# Fitting a nanobody to a bacterial nickel transporter

The target is a nickel transporter from Rhodobacterales, or possibly one domain of it. The site is mostly helical, with hydrophobic side chains lying among numerous glutamates.

Target sequence: MIDWTRVAELRSEIGEDDFAEVIVLFLEEADEVIARLRLGDRTRLAHDLHFLKGSALNIGLSGLAQLCHEGERACTSGQAPLVDLDNLLACHDQSRIQFCAGLATQERQIRNSAKASSPVMSR

Starting nanobody: EVQLVESGGGQVETGGSLRLSCQASGSDFDELWLAWFRQRPGKEREFVATIMSFVGRTTYGSSVKGRFTISRDNAKSTVYLQMNSLKPEDTAVYYCYAMEGLGSSWGQGTQVTVSS

This is the structural model for those sequences.
């Protein structure tokens, strides 16, 4: 569902000080497309799925990226009405929850590692 | 695969301005995630600025907030970095960065030197 190796690569490239803010931008961008699809706007479906696939891959939402890829292929093969948007929207919602929970866990682990490497005489 | 060509680097006095350009080719520019990074002498490469592809939202590294502005021109397939109120600490090689889903690309870098 989540490619945590990709998340770690992005974190390393951007740096700890700026990573959270950049992640917020990626999530907001994906949310914009998702909101349009949730309202039933299929007028740009192939383009929206292609864009969402790229955005999802950038931040490691691999499950969502796979569904976007399958939907994009359905659009190019004349099967756009068969795209299961309900499933895609559910995948996005679950992926977002898992992603944010995983980031919070990683931040705690980073803090705990920094604390352990400091000379600590008492609590 | 996307190719990135930077320009606009050079020497400038403290307090001056420069505008860096990065022209992209070989991909659908509208969908690229674009950023600038820099590597100061003796330091690791660090994040400078990014601009999102869909809505165009931006964010900046703390050391350049308020002084630098990233922008994109999709018609010209170009991303810009406007650098104002330059300081000697801004002396670095500046790199354009693009990501398209599974792949990422870096430019060769352009030197910016800020003199006292």
């Amino acid at each position: 569902m989540i490619d945590w190796t990709r998340v770690a690569e992005l974190r390393s490239e951007i740096g700890e000080d700026d990573f959270a803010e950049v992640i917020v931008l990626f999530l907001e961008e994906a949310d914009e497309v998702i909101a349009r699809l949730r309202l039933g706007d299929r007028t740009r479906l192939a383009h929206d799925l292609h864009f969402l696939k790229g955005s999802a891959l950038n931040i490691g939402l691999s499950g969502l990226a796979q569904l976007c890829h399958e939907g994009e292929r359905a659009c190019t093969s004349g099967q756009a009405p068969l795209v299961d948007l309900d499933n895609l929207l559910a995948c996005h919602d679950q992926s977002r929850i898992q992603f944010c929970a995983g980031l919070a866990t990683q931040e705690r682990q980073i803090r705990n590692s920094a604390k352990a490497s400091s000379p600590v005489m008492s609590r | 695969e996307v190719q990135l060509v930077e320009s606009g680097g050079g020497q400038v006095e403290t307090g001056g301005s420069l505008r860096l350009s990065c022209q992209a080719s070989g991909s659908d520019f509208d969908e690229l995630w674009l950023a600038w990074f820099r590597q100061r002498p003796g330091k690791e490469r660090e994040f400078v600025a990014t601009i999102m592809s869909f809505v165009g939202r931006t964010t900046y590294g703390s050391s350049v907030k308020g002084r630098f502005t990233i922008s994109r021109d999709n018609a010209k397939s170009t991303v810009y970095l406007q650098m104002n109120s330059l300081k000697p600490e801004d002396t670095a090689v500046y790199y354009c960065y693009a990501m398209e889903g599974l792949g990422s690309s870096w430019g060769q870098g352009t030197q910016v030197t800020v003199s006292s």

All structures and outcomes here are predicted rather than measured, and real binding may differ. Residues are numbered sequentially along each chain, not by an antibody scheme. Every mutation is in the nanobody, and each variant is built on and compared with the running best, initially the starting design.

## 1. E31D/W33Q

In CDR1, Glu31 hydrogen-bonds to target His47 and His50, while Trp33 rests against target Leu10, Ile14 and Phe26. Computed binding goes down sharply, so the starting design stays.

The nanobody shifts, and Asp31 loses both hydrogen bonds. Gln33 bonds to target Glu29 but keeps only Phe26 of its hydrophobic partners. Either a shorter acid or a polar group in a greasy patch could be responsible.

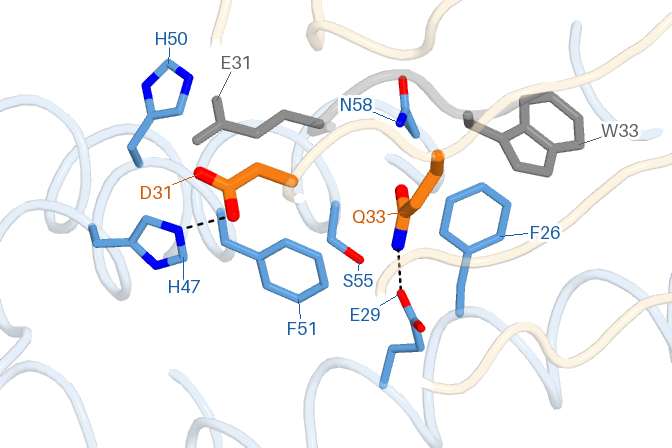
E31D/W33Q near target Phe26, Glu29, His47 and His50, with old side chains gray, new ones orange and target residues blue. These views use one predicted model apiece and draw its polar contacts as dashes; the description keeps to bonds found in a majority of the models.

## 2. S53R

Ser53 in CDR2 hydrogen-bonds to target Glu29 through both backbone and side chain. Arginine brings a predicted gain, and this variant becomes the running best.

Arg53 keeps the backbone bond and forms a salt bridge with Glu29. It also lies against target Phe51 and hydrogen-bonds to that residue's backbone and to target Ser55. Its length and positive charge probably let it tie two helical segments together.

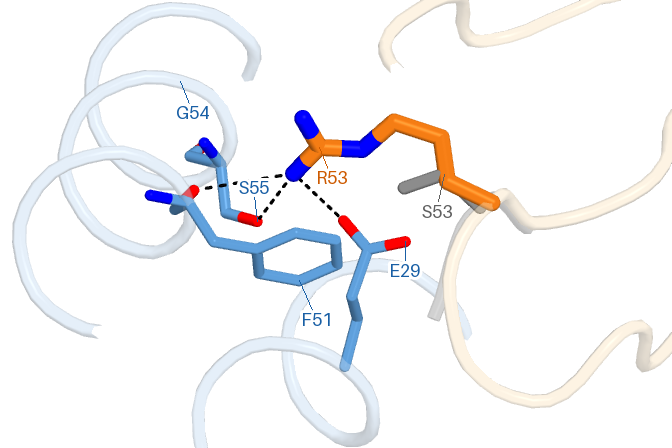
S53R beside target Glu29, Phe51 and Ser55.

## 3. S104T

Ser104 in CDR3 only grazes target Glu13. Predicted binding is essentially unchanged with threonine, and serine stays.

Thr104 finds no lasting partner, suggesting that this position contributes little.

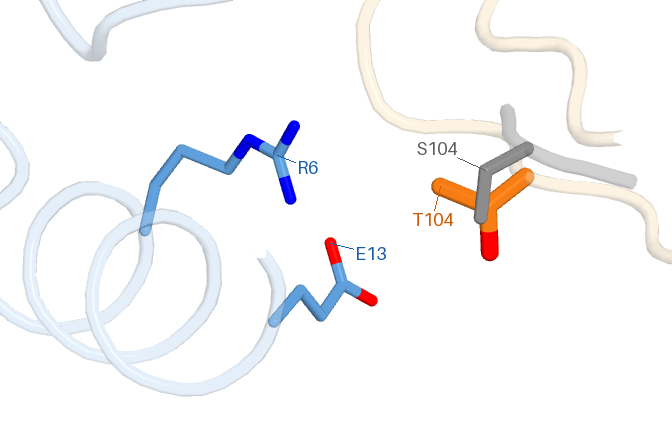
S104T with target Arg6 and Glu13.

## 4. R53P/M99L

Arg53 links target Glu29, Phe51 and Ser55, while Met99 in CDR3 touches target Phe26 and Asn58. The pair underperforms in silico and is dropped.

Pro53 merely rests against Glu29, and Leu99 trades Phe26 for target Arg6. Proline has neither a charge nor a backbone NH to donate, a plausible cause, although the leucine may contribute.

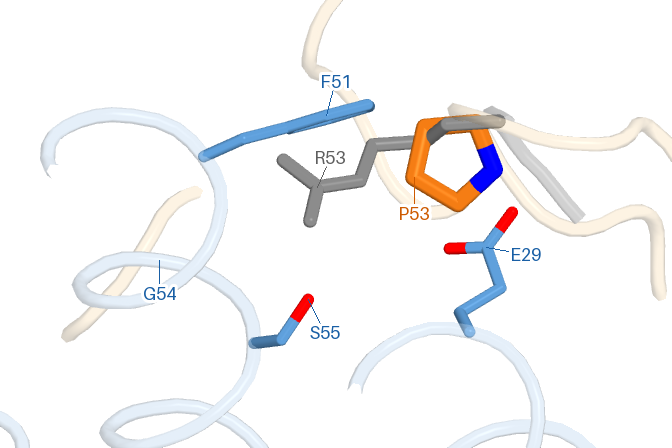
R53P with target Glu29, Phe51 and Ser55.

## 5. M52Y

Met52 in CDR2 sits against target Leu25 and Glu29. Tyrosine causes a large predicted loss, so methionine remains.

The nanobody can no longer be placed reliably, leaving no contacts to interpret. Perhaps a rigid ring cannot fit where flexible methionine does.

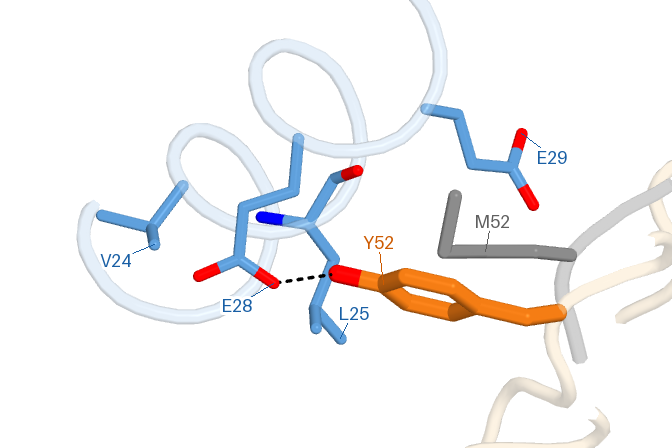
M52Y near target Leu25, Glu28 and Glu29.

## 6. F54R/V55L

In CDR2, Phe54 contacts target Glu29, Glu32 and Phe51, and Val55 also meets Glu32. Computed binding holds about level, and neither mutation is kept.

Arg54 retains the Phe51 contact, forms a salt bridge with Glu32 and hydrogen-bonds to target His47. Repulsion from nearby target Arg36, along with Leu55's lack of a stable contact, may cancel these additions.

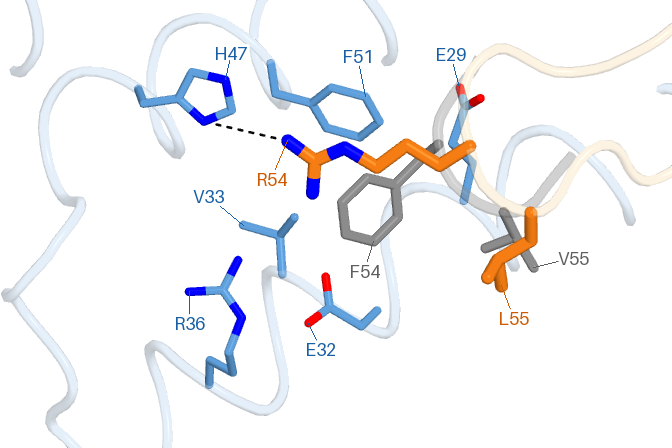
F54R/V55L among target Glu32, Arg36, His47 and Phe51.

## 7. M99L/G101S

Met99 touches target Phe26 and Asn58, and the backbone of Gly101, also in CDR3, hydrogen-bonds to Asn58. Predicted binding is weaker, leaving the running best unchanged.

Leu99 loses Phe26, while Ser101 gives up the hydrogen bond and only brushes target Gly54 and Leu57. Glycine may allow a loop shape that serine resists, but the two mutations cannot be separated here.

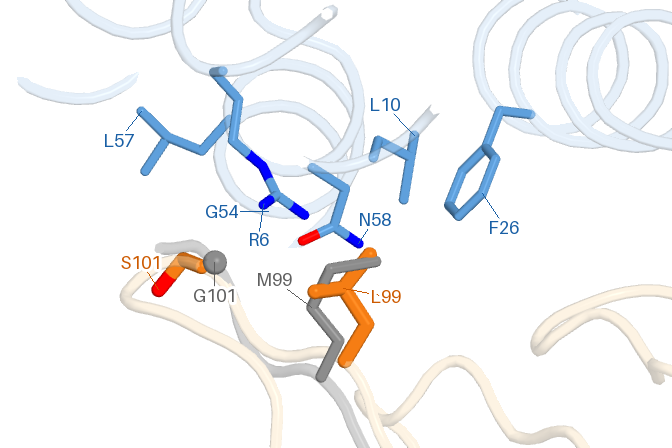
M99L/G101S with target Phe26, Gly54, Leu57 and Asn58.

## 8. R53A

Arg53 pairs with target Glu29 and reaches target Phe51 and Ser55. With alanine, computed binding goes down, and arginine is retained.

Ala53 makes only faint contact with Glu29 and Phe51. Since nothing else is mutated, the missing arginine network is the likely cause.

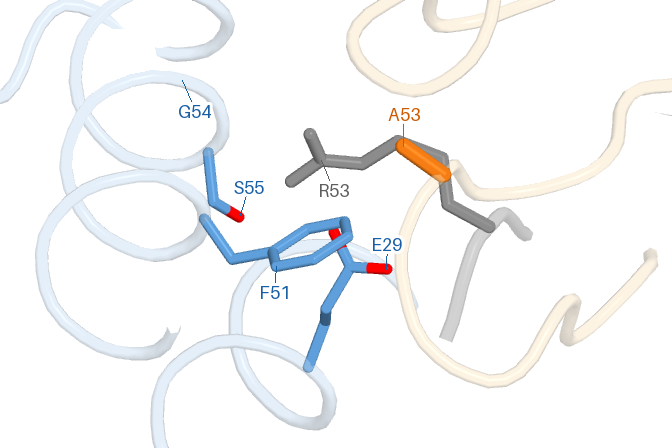
R53A beside target Glu29, Phe51 and Ser55.

## 9. W33V/T58S

Trp33 now lies against target Ile14, Val22 and Phe26, while Thr58 in CDR2 skims target Leu25. This variant outperforms the running best in silico, and both mutations join S53R.

Val33 keeps just Phe26, Ser58 remains marginal, and nanobody Arg57 gains a salt bridge to target Glu32. A compact hydrophobic residue may let the surfaces settle together more easily, but the contacts do not establish this, and neither mutation can be credited alone.

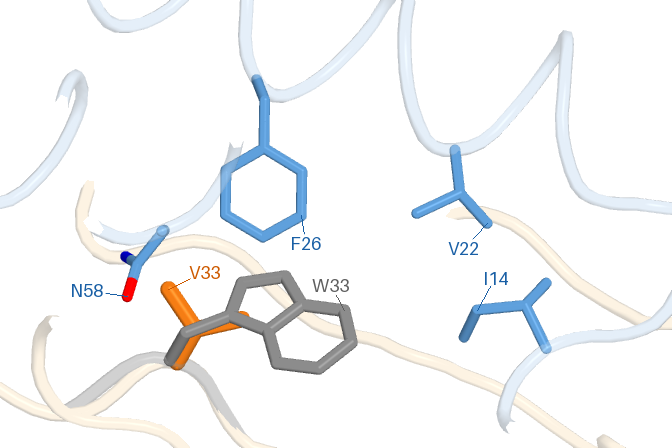
W33V near target Ile14, Val22 and Phe26.

## 10. R53Y

In the new running best, Arg53 still engages target Glu29, Phe51 and Ser55. The result with tyrosine is a predicted loss, and it is set aside.

Tyr53 leans on Phe51 but makes none of arginine's polar contacts. Bulk alone appears insufficient here.

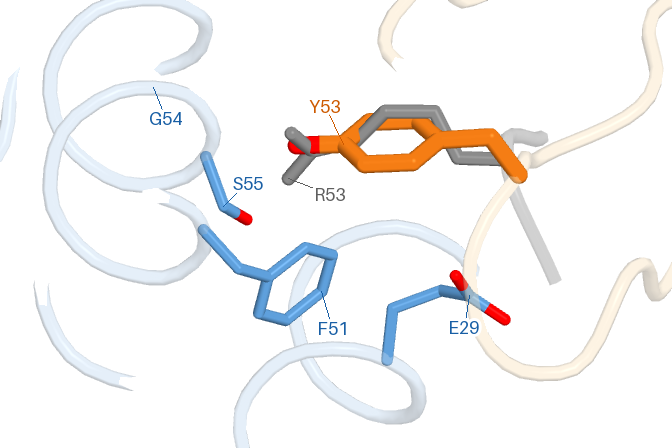
R53Y with target Glu29, Phe51 and Ser55.

## 11. R53A/M99L

Arg53 holds its network around target Glu29, and Met99 now touches target Leu10, Phe26 and Asn58. Together the mutations weaken predicted binding, so neither is adopted.

Ala53 keeps only the backbone bond to Glu29, Leu99 loses Leu10, and nanobody Arg57 loses its salt bridge to target Glu32. Reduced charge pairing with this acidic surface is a likely explanation.

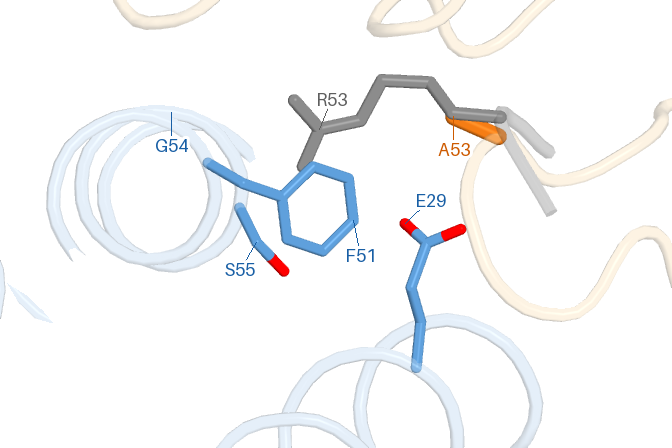
R53A near target Glu29, Phe51, Gly54 and Ser55.

## 12. E31N/G101F

Glu31 hydrogen-bonds to target His50, and the Gly101 backbone to target Asn58. The variant underperforms in silico and is discarded.

Asn31 engages His50 more extensively, including its backbone. Phe101, however, loses the Asn58 bond and takes over the contact with target Leu57 from nanobody Leu102. Disturbing CDR3 may outweigh anything gained in CDR1.

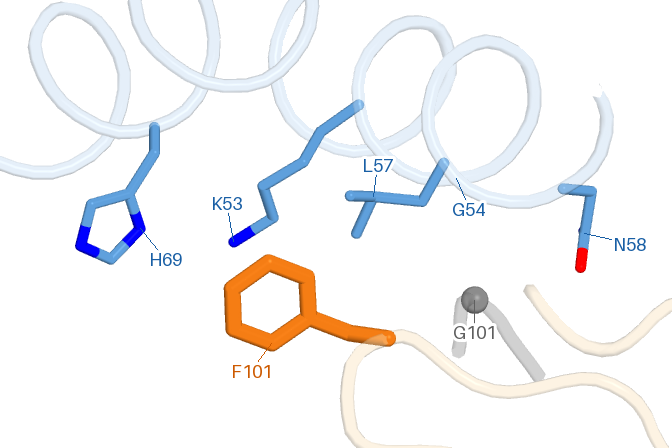
G101F beside target Gly54, Leu57 and Asn58.

## 13. S58A/G101Y

Ser58 scarcely reaches target Leu25, while Gly101 bonds to target Asn58. Computed binding goes down steeply, and the running best stands.

Ala58 is as peripheral as serine. Tyr101 behaves like phenylalanine, losing Asn58 and replacing nanobody Leu102 against target Leu57. Framework Phe37 of the nanobody also parts from target Ile14. The shared pattern suggests that a ring at 101 is unwelcome, without clearly explaining why this loss is larger.

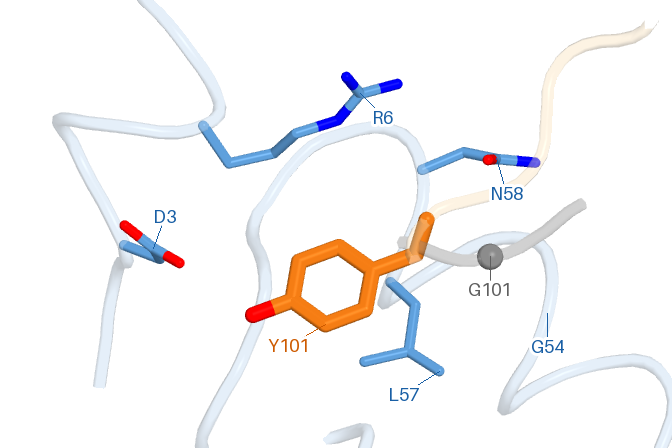
G101Y with target Arg6, Leu57 and Asn58.

## 14. R53A

Arg53, bound to target Glu29, Phe51 and Ser55, is again replaced alone, now with Val33 and Ser58 in the nanobody. Predicted binding is weaker, and arginine stays.

Ala53 retains its backbone bond to Glu29, and nanobody Phe54 and Val55 add their own, apparently without making up for the side chain. The loss in variant 11 therefore need not have depended on M99L.

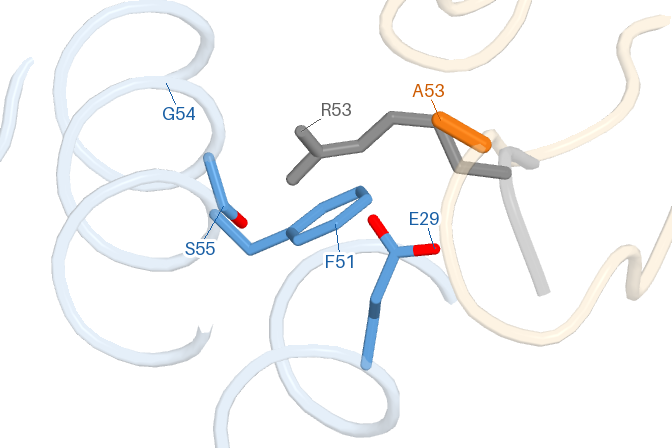
R53A alongside target Glu29, Phe51 and Ser55.

## 15. E31D/F54L

Glu31 hydrogen-bonds to target His50, and Phe54 rests against target Glu29, Glu32 and Phe51. Computed binding goes up, and both mutations enter the running best.

Asp31 keeps the hydrogen bond and also nestles against His50. Leu54 preserves all three contacts and adds a backbone bond to Glu29. Smaller side chains of similar character may fit more closely, though their separate effects are unknown. Asp31 also appeared in variant 1, which hints that Gln33, or that combination, was the trouble there.

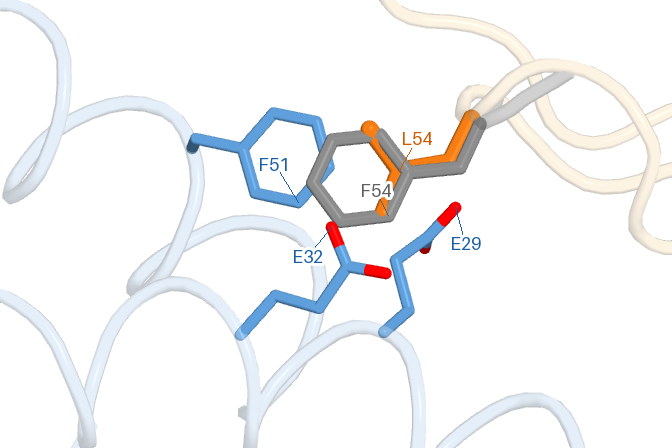
F54L among target Glu29, Glu32 and Phe51.

## 16. R53G/S58R

Arg53 spans target Glu29, Phe51 and Ser55, whereas Ser58 lightly touches target Leu25. The predicted loss is large, and neither mutation is carried forward.

Gly53 hardly meets Glu29, and Arg58 finds no new partner. Nanobody Asp31 loses its bond to target His50, and nanobody Leu54 its packing against target Glu29 and Glu32. An arginine at 58 seemingly cannot replace one at 53, and glycine may also loosen the loop.

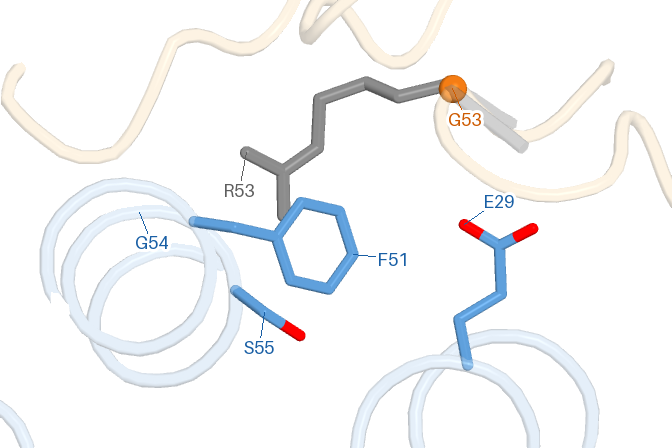
R53G with target Glu29, Phe51 and Ser55.

## The final design

The overall best is variant 15, carrying E31D/W33V/S53R/F54L/T58S. Its predicted binding is far stronger than that of the starting design, and its interface is modelled with confidence.

Final nanobody: EVQLVESGGGQVETGGSLRLSCQASGSDFDDLVLAWFRQRPGKEREFVATIMRLVGRSTYGSSVKGRFTISRDNAKSTVYLQMNSLKPEDTAVYYCYAMEGLGSSWGQGTQVTVSS

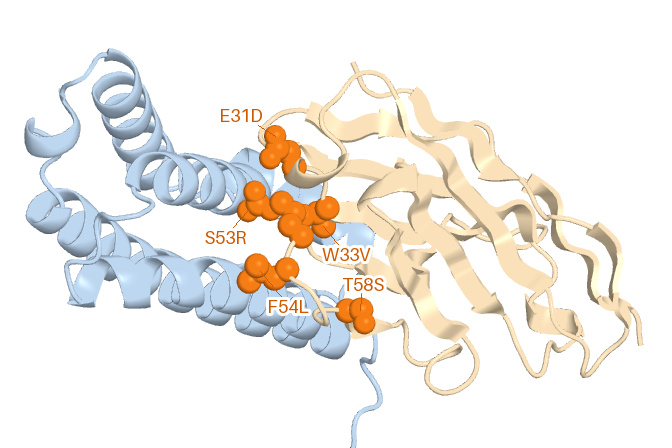
The final complex, with the target pale blue, the nanobody pale orange and side chains that differ from the start as orange spheres.

## What this target wants

Most clearly, the predictions favor arginine at nanobody position 53, joining target Glu29, Phe51 and Ser55. Around it they favor modest or flexible hydrophobic residues: Met52 against target Leu25 and Phe26, Val33 against Phe26, and Leu54 against Phe51. A short acid at 31 suits target His50, although the choices at 31, 33 and 54 rest on paired mutations.

Unmutated nanobody residues complete the modelled interface. Phe37 and Phe47 cover target Ile14, Tyr97 bonds to target Glu13, and Arg57 and Lys65 pair with target Glu32 and Glu21, respectively.

The predictions argue against replacing Arg53 or putting tyrosine at 52. Less directly, they discourage glutamine at 33 and favor keeping Met99 and Gly101, whose backbone reaches target Asn58 while leaving room for nanobody Leu102.